User: A tryptophan lies in the binding site of my target, a winged helix-turn-helix transcriptional regulator from a Pseudomonas species.

The target sequence is: MGLILRKNKIERPTNCPLTDVVDLLSKAWALAIIWNLSILPRRFGELRHDLPTISARVLSIRLHELEARGLVVRQPMQSPPPSSQYVLSALSQDFLPILNDLTKIGHRLTNMTPEYNEFS

The starting 93-residue minibinder is: MAERLSRRERRQQRKLKRIARLMARFIRLGRLQNPKAVAESFGNIAEYAGSYGPRQLRRQMRAAGNTLRMLRQAFSRRQYRRLRREFDRILRE

Backbone model:
């Protein structure tokens, strides 16, 4: 709980680290990409196969965003043809139990209300 | 409202529960990056599959099949064949 300050304008925290993480993970396909990378390292084409409705453009944008935020690491492959594979960072590995707990809460909320909402 | 699933859909729920338990058990045998967290995710699917609607059931069944294909790279040939046989047996019921 933060200190309540009375000012001429209401201030919102705009640089809250939690908000930044939630915003990134709420983008389409972000959690699905993290889930698939939690299993094994994957090349770009393999992720497209695993997520068959994602466009190449959206996958590229999401991977760049996840990489820029330190959640995904791109590794060059030595095997021909030259390519990269993506892996979860150590930070993302620490996230996975937290995401599992949030999923449990989401299911409990869905059970309290009959209408279903997607989390991904 | 949530109790209006067809007989076919309730059968798919039971299949998903069994598949998720199978996956959670086998994932711990493979060389995955984070087997504990992945197994826990499948445990959650098994626990909550009874509340899934038809769209969510299809999505989670597809995800389980995709994961099974990925596990070919993480298991020995013998372990993968065992997992695949059990997975396919559940689907055929």
């Amino acid at each position: 709980m933060g200190l309540i300050l009375r000012k001429n304008k209401i201030e919102r925290p705009t640089n809250c680290p939690l908000t930044d993480v939630v915003d990134l993970l709420s983008k389409a396909w972000a959690l699905a990409i993290i889930w698939n990378l939690s299993i094994l390292p994957r090349r770009f084409g393999e992720l497209r196969h695993d997520l068959p409705t994602i466009s190449a453009r959206v996958l590229s944008i999401r991977l760049h965003e996840l990489e820029a935020r330190g959640l995904v690491v791109r590794q060059p492959m030595q095997s021909p043809p030259p390519s990269s594979q993506y892996v979860l960072s150590a930070l993302s590995q620490d996230f996975l139990p937290i995401l599992n707990d949030l999923t449990k809460i989401g299911h409990r909320l869905t059970n309290m209300t009959p209408e279903y909402n997607e989390f991904s | 409202m949530a109790e209006r699933l067809s007989r076919r859909e309730r059968r798919q729920q039971r299949k998903l529960k069994r598949i998720a338990r199978l996956m959670a058990r086998f994932i711990r045998l493979g060389r995955l990056q984070n087997p504990k967290a992945v197994a826990e995710s499948f445990g959650n699917i098994a626990e909550y599959a009874g509340s899934y609607g038809p769209r969510q059931l299809r999505r989670q069944m597809r995800a389980a099949g995709n994961t099974l294909r990925m596990l070919r790279q993480a298991f020995s040939r013998r372990q993968y064949r065992r997992l695949r046989r059990e997975f396919d047996r559940i689907l055929r019921e």

How do they meet?

Advisor: Every structure and binding outcome here is predicted rather than measured. The binder's helix 2 lies across target Trp35, Asn100 and Lys104, the preceding loop reaches target Gln93, and helix 3 covers target Ile39 and Leu40. Each mutant alters the parent sequence, meaning the best binder so far.

User: Does combining Phe42 to His, Tyr52 to Gln and Met70 to Ile weaken binding?

Advisor: Yes, severely, in the prediction. In the parent, Phe42 rests against target Trp35, Tyr52 hydrogen-bonds to target His107, and Met70 covers target Ile39, Leu40 and Arg42. The mutant has no reliable placement, perhaps through lost hydrophobic packing, though no single substitution can be blamed.

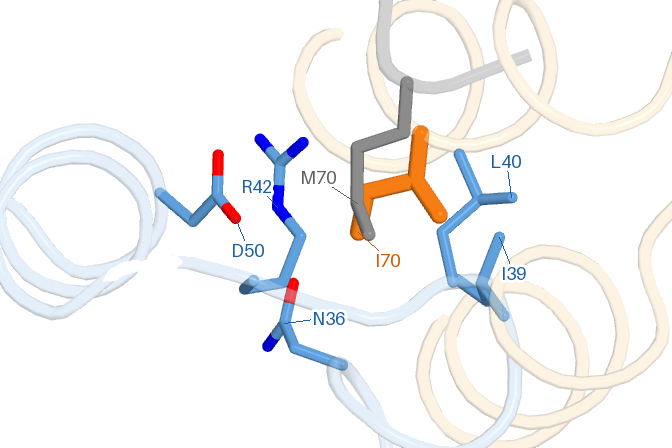
Met70 to Ile, overlaid on the parent's pose, with the old side chain gray, the new orange, and target residues including Ile39, Leu40 and Arg42 blue. Here and below, any dashes link polar atoms that lie close in one sampled model; the description keeps to bonds found in a majority of the models.

User: Is the Leu32 to Trp mutant expected to keep, gain or lose binding?

Advisor: It is likely to lose a great deal. This loop leucine only grazes target Ile39, yet with tryptophan no convincing complex forms. The indole may be too bulky here.

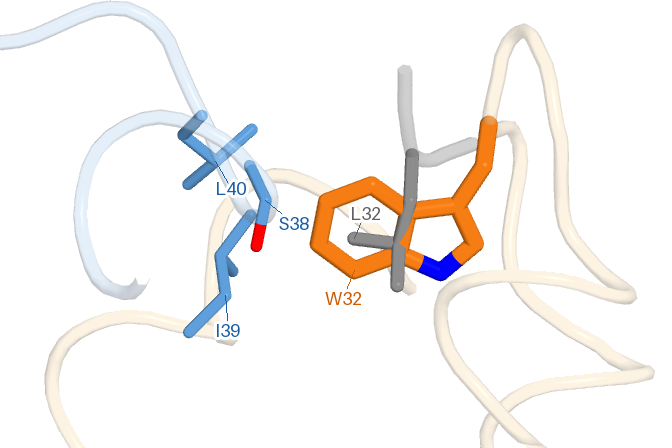
Leu32 to Trp, overlaid on the parent's pose, near target Ser38, Ile39 and Leu40.

User: Would Phe42 to Val, Tyr52 to Asn and Arg59 to Thr make it bind any differently?

Advisor: Yes, far more weakly, as modelled, with no dependable pose. Arg59 has no steady partner, so removing the rings that meet target Trp35 and His107 is a plausible cause.

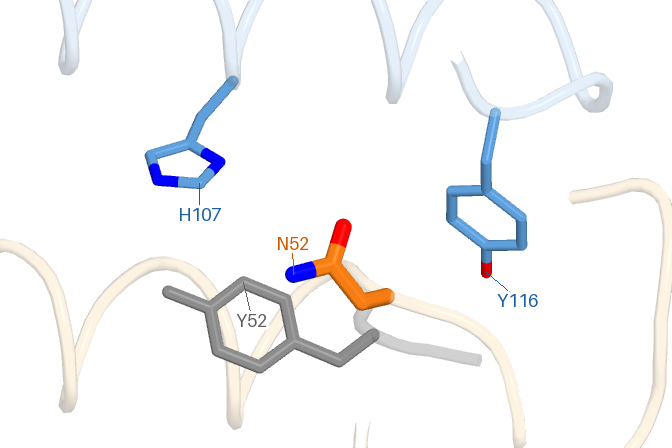
Tyr52 to Asn, overlaid on the parent's pose, near target His107 and Tyr116.

User: How does Ala74 to Val stack up against the parent sequence?

Advisor: Roughly level in predicted binding, so the parent stays. This helix 3 alanine brushes target Leu40, and valine makes no lasting contact. Elsewhere, binder Asn34 trades its hydrogen bond with target Gln93 for one to the target's Ser38 backbone.

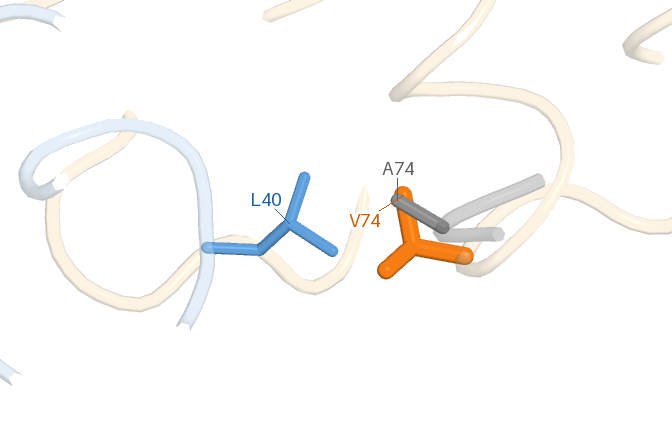
Ala74 to Val beside target Leu40.

User: Does Asn34 to Ser weaken binding?

Advisor: Yes, a large loss is predicted. This loop asparagine hydrogen-bonds to target Gln93 and leans on target Leu96. Serine may be too short to do the same, and the mutant docks unconvincingly.

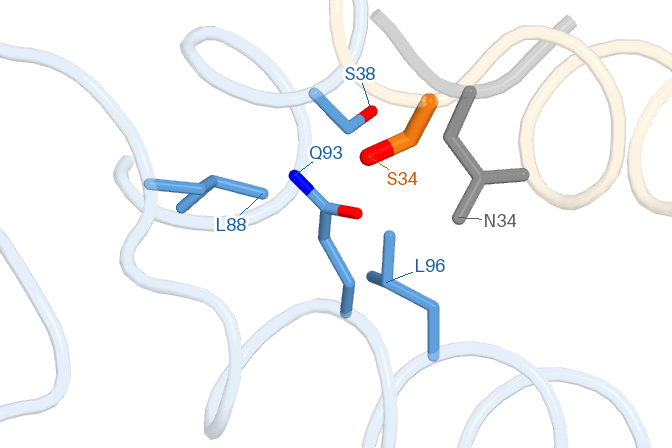
Asn34 to Ser near target Gln93 and Leu96.

User: Should I expect Asn34 to Asp to keep, gain or lose binding?

Advisor: Expect a heavy loss, with no trustworthy pose. Aspartate keeps asparagine's shape but adds negative charge and cannot donate a side-chain hydrogen bond, suggesting that the neutral amide matters beside target Gln93.

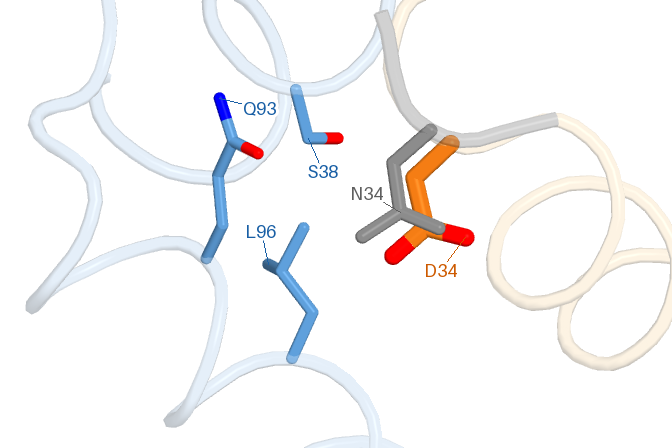
Asn34 to Asp near target Ser38, Gln93 and Leu96.

User: Would Tyr48 to Leu, Ser51 to Met and Leu71 to Ile change binding?

Advisor: Yes, it is computed to be much weaker. On helix 2, Tyr48 lies against target Lys104 and His107, and Ser51 hydrogen-bonds to target Asn111; on helix 3, Leu71 skims target Ile39. The mutant cannot be placed reliably, and losing either the ring or the hydrogen bond could contribute.

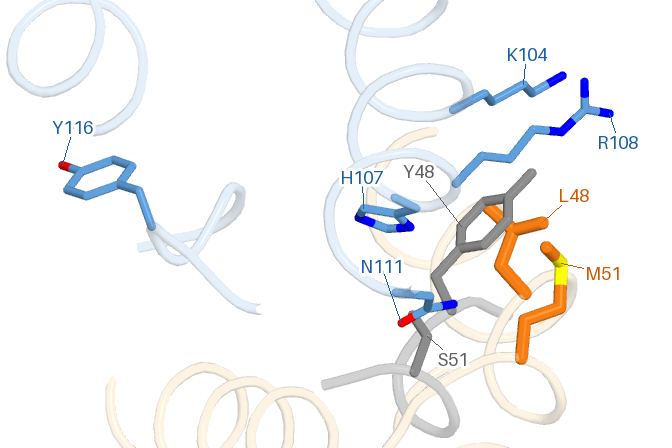
Tyr48 to Leu and Ser51 to Met near target Lys104, His107 and Asn111.

User: How does a mutant with Glu3 to Arg, Arg62 to Tyr and Ala74 to Val compare with the parent?

Advisor: It is ahead on predicted binding and becomes the parent sequence. Arg62 on helix 3 has no steady partner, whereas tyrosine hydrogen-bonds to the target's His49 backbone and packs against target Pro52, a good surface for an aromatic ring. Arg3 makes no consistent contact, Val74 grazes target Leu40, and binder Tyr52 loses its hydrogen bond to target His107. Tyr62 offers a plausible explanation, but only the valine has a separate test, where it looks neutral.

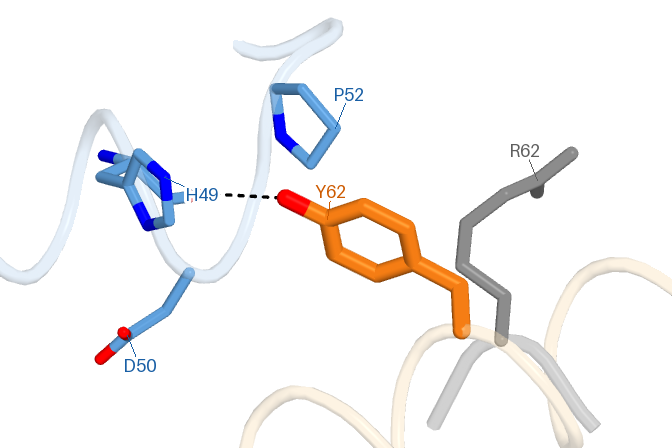
Arg62 to Tyr near target His49, Asp50 and Pro52.

User: Does combining Val38 to Ala, Ser51 to Lys and Asn66 to Thr weaken binding?

Advisor: Yes, sharply in the model, leaving no credible pose. Binder Val38 nestles against target Ser38 and Ile39, and binder Asn66 hydrogen-bonds to target Asp50; shorter side chains may reach neither site. Lysine also adds bulk and charge where Ser51 just brushes target His107 and Asn111.

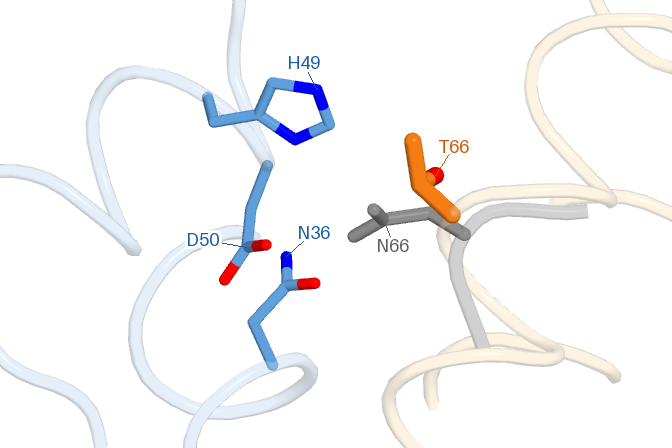
Asn66 to Thr, overlaid on the parent's pose, near target Asn36, His49 and Asp50.

User: Is Tyr48 to Phe expected to keep, gain or lose binding?

Advisor: It is likely to gain, and it joins the parent sequence. Both rings lie against target Lys104 and His107, so the contacts do not explain the improvement. Possibly the hydroxyl costs energy to shield from water without earning a hydrogen bond.

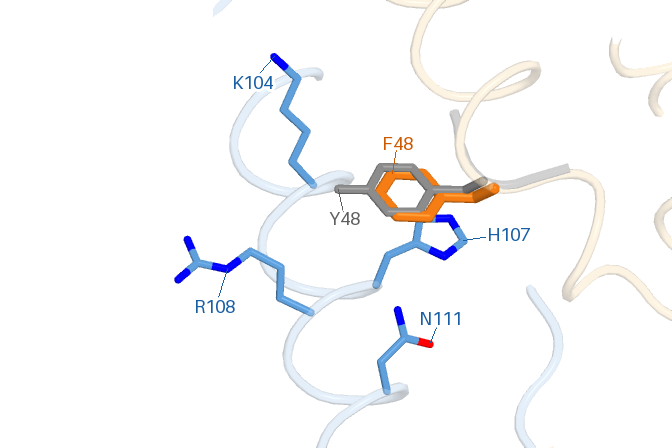
Tyr48 to Phe near target Lys104 and His107.

User: Would Leu32 to Trp make this newer parent bind any differently?

Advisor: Yes, more weakly, by prediction. Leucine now sits against target Ile39, while tryptophan only skims it and target Ser38. Although binder Asn34 picks up contact with target Leu96, the large ring again seems a poorer fit.

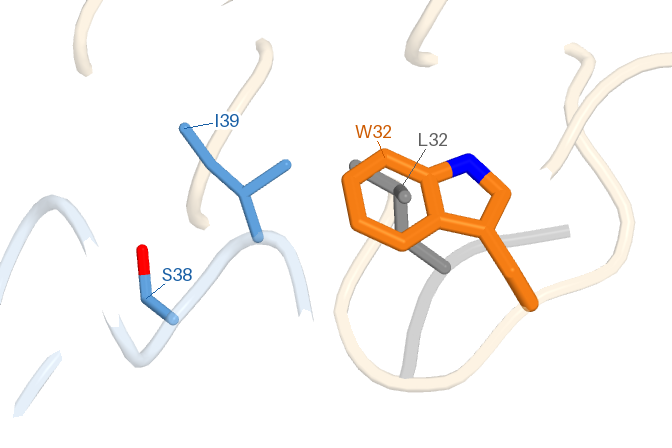
Leu32 to Trp beside target Ser38 and Ile39.

User: How do Met1 to Val, Glu40 to Thr and Arg59 to Tyr together stack up?

Advisor: Far behind the parent in computed binding. Threonine on helix 2 still touches target Asn100 but loses glutamate's salt bridge to target Lys104, which may outweigh relief from repulsion by target Asp101. Position 1 stays uninvolved, and Tyr59 hardly reaches target Ala32. Binder Arg69 also approaches the like-charged target Arg42, another possible cost.

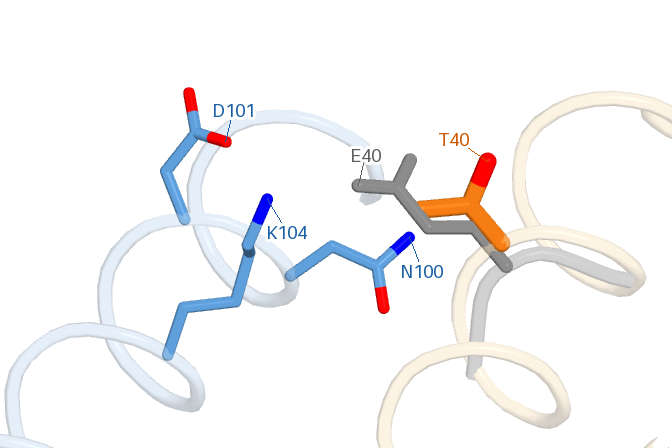
Glu40 to Thr near target Asn100, Asp101 and Lys104.

User: Does combining Glu40 to Ala, Met70 to Trp and Leu71 to Met weaken binding?

Advisor: Yes, predicted binding falls steeply. The salt bridge disappears again. Flexible Met70 spans target Asn36, Ile39, Leu40 and Arg42, whereas rigid tryptophan keeps only Ile39. Met71 finds no stable partner, and binder Tyr62 loses its hydrogen bond to the target backbone, so several causes are possible.

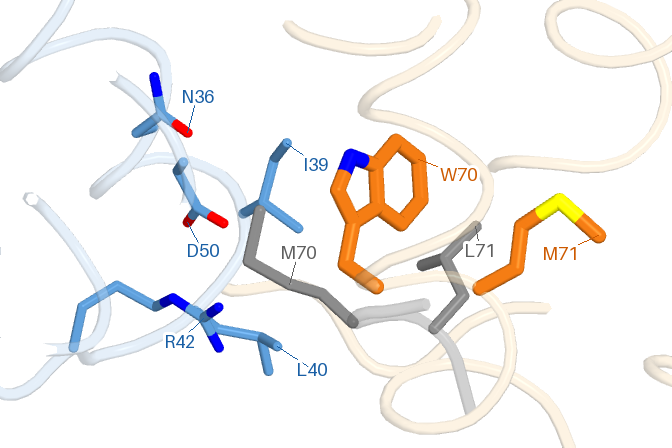
Met70 to Trp and Leu71 to Met near target Asn36, Ile39, Leu40 and Arg42.

User: Is Asn34 to Tyr likely to keep, gain or lose binding?

Advisor: Likely to lose much of it. Tyrosine reaches target Ser38, Leu88, Ser92, Gln93 and Leu96, and hydrogen-bonds to the target's Ser89 backbone. But the binder shifts, parting its Gln33 from target Gln93 and its Ala37 from target Pro97. Accommodating the ring apparently costs more than its contacts return.

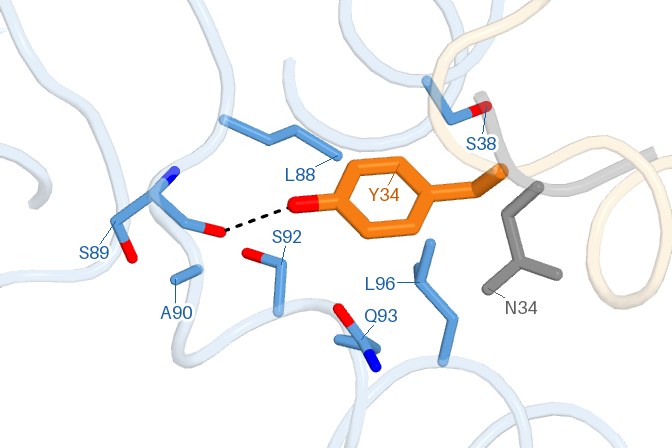
Asn34 to Tyr near target Leu88, Ser89, Gln93 and Leu96.

User: Would Tyr52 to Trp, Gln56 to Arg and Tyr62 to Trp alter binding?

Advisor: Yes, it is predicted to be far weaker, with no settled pose. Binder Tyr52 and Gln56 make little or no contact. Tryptophan may not reproduce Tyr62's fit against target His49 and Pro52, though its effect is not isolated.

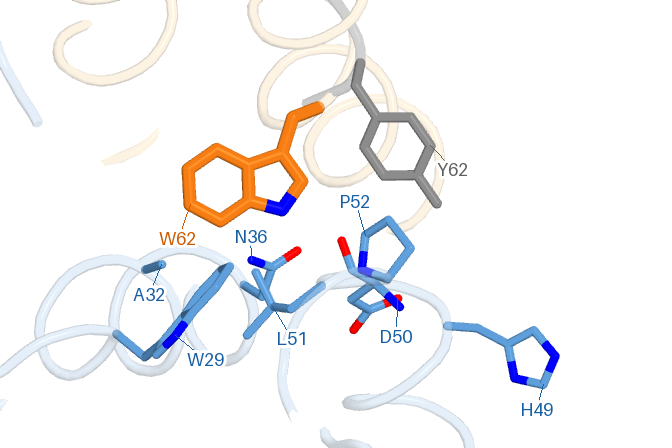
Tyr62 to Trp, overlaid on the parent's pose, near target His49, Asp50 and Pro52.

User: Where does Gln33 to Arg stand against the parent sequence?

Advisor: Far behind in modelled binding, without a reliable placement. This loop glutamine packs against target Gln93 and hydrogen-bonds to it, a pairing that longer, charged arginine may be unable to keep.

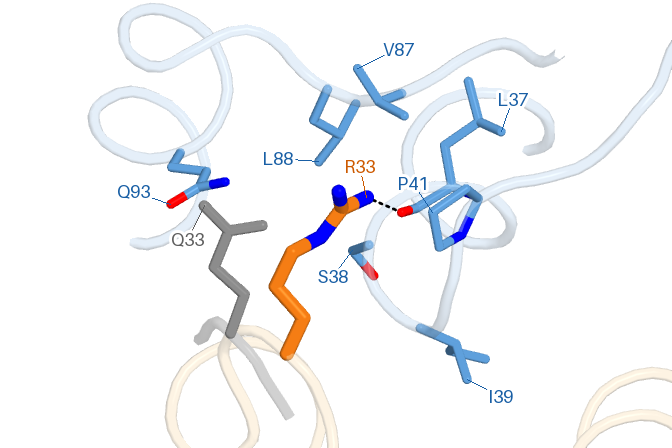
Gln33 to Arg near target Pro41 and Gln93.

User: Does combining Gln33 to Gly, Asn34 to Glu and Gln73 to Arg weaken binding?

Advisor: Yes, greatly, according to the prediction, and no clear pose emerges. Both loop amides that hold target Gln93 are replaced, as is Gln73, which rests on target Leu40. Glycine may also loosen the loop, but these effects cannot be separated.

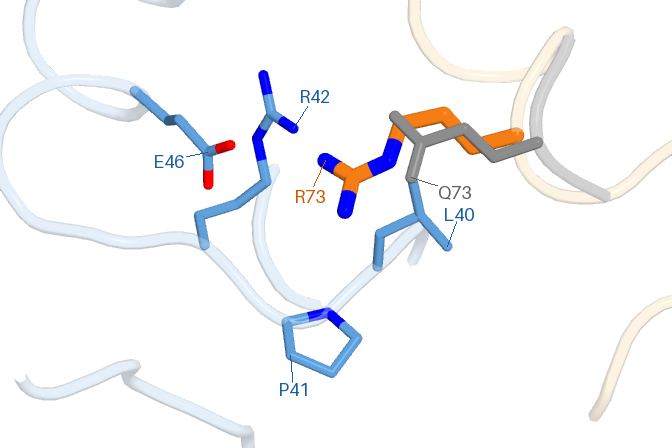
Gln73 to Arg, overlaid on the parent's pose, near target Leu40 and Arg42.

User: Which design comes out best overall?

Advisor: The one carrying Glu3 to Arg, Tyr48 to Phe, Arg62 to Tyr and Ala74 to Val. It is predicted to bind far better than the start, with a confidently modelled interface in which Arg3 also touches target Glu118.

Its sequence is: MARRLSRRERRQQRKLKRIARLMARFIRLGRLQNPKAVAESFGNIAEFAGSYGPRQLRRQMYAAGNTLRMLRQVFSRRQYRRLRREFDRILRE

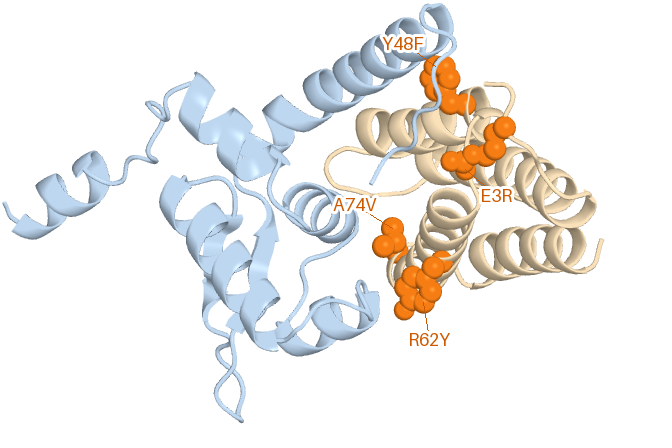
The final complex, with the target pale blue, the binder pale orange and side chains differing from the start as orange spheres.

User: What does this target want from a binder?

Advisor: The predictions favor neutral amides at binder positions 33 and 34, hydrogen-bonding to target Gln93, with leucine at 32 against target Ile39. On helix 2, they favor phenylalanine over tyrosine at 48, against target Lys104 and His107.

Evidence from combined substitutions is less certain, but supports Val38 on target Ile39, acidic Glu40 beside target Lys104, and retaining Phe42, which initially meets target Trp35. On helix 3, it supports Tyr62 at target His49 and Pro52, Asn66 at target Asp50, and flexible Met70 across target Ile39 and Leu40.

The predictions disfavor tryptophan at binder position 32, arginine at 33, and shrinking, charging or enlarging Asn34, even when the replacement adds contacts of its own.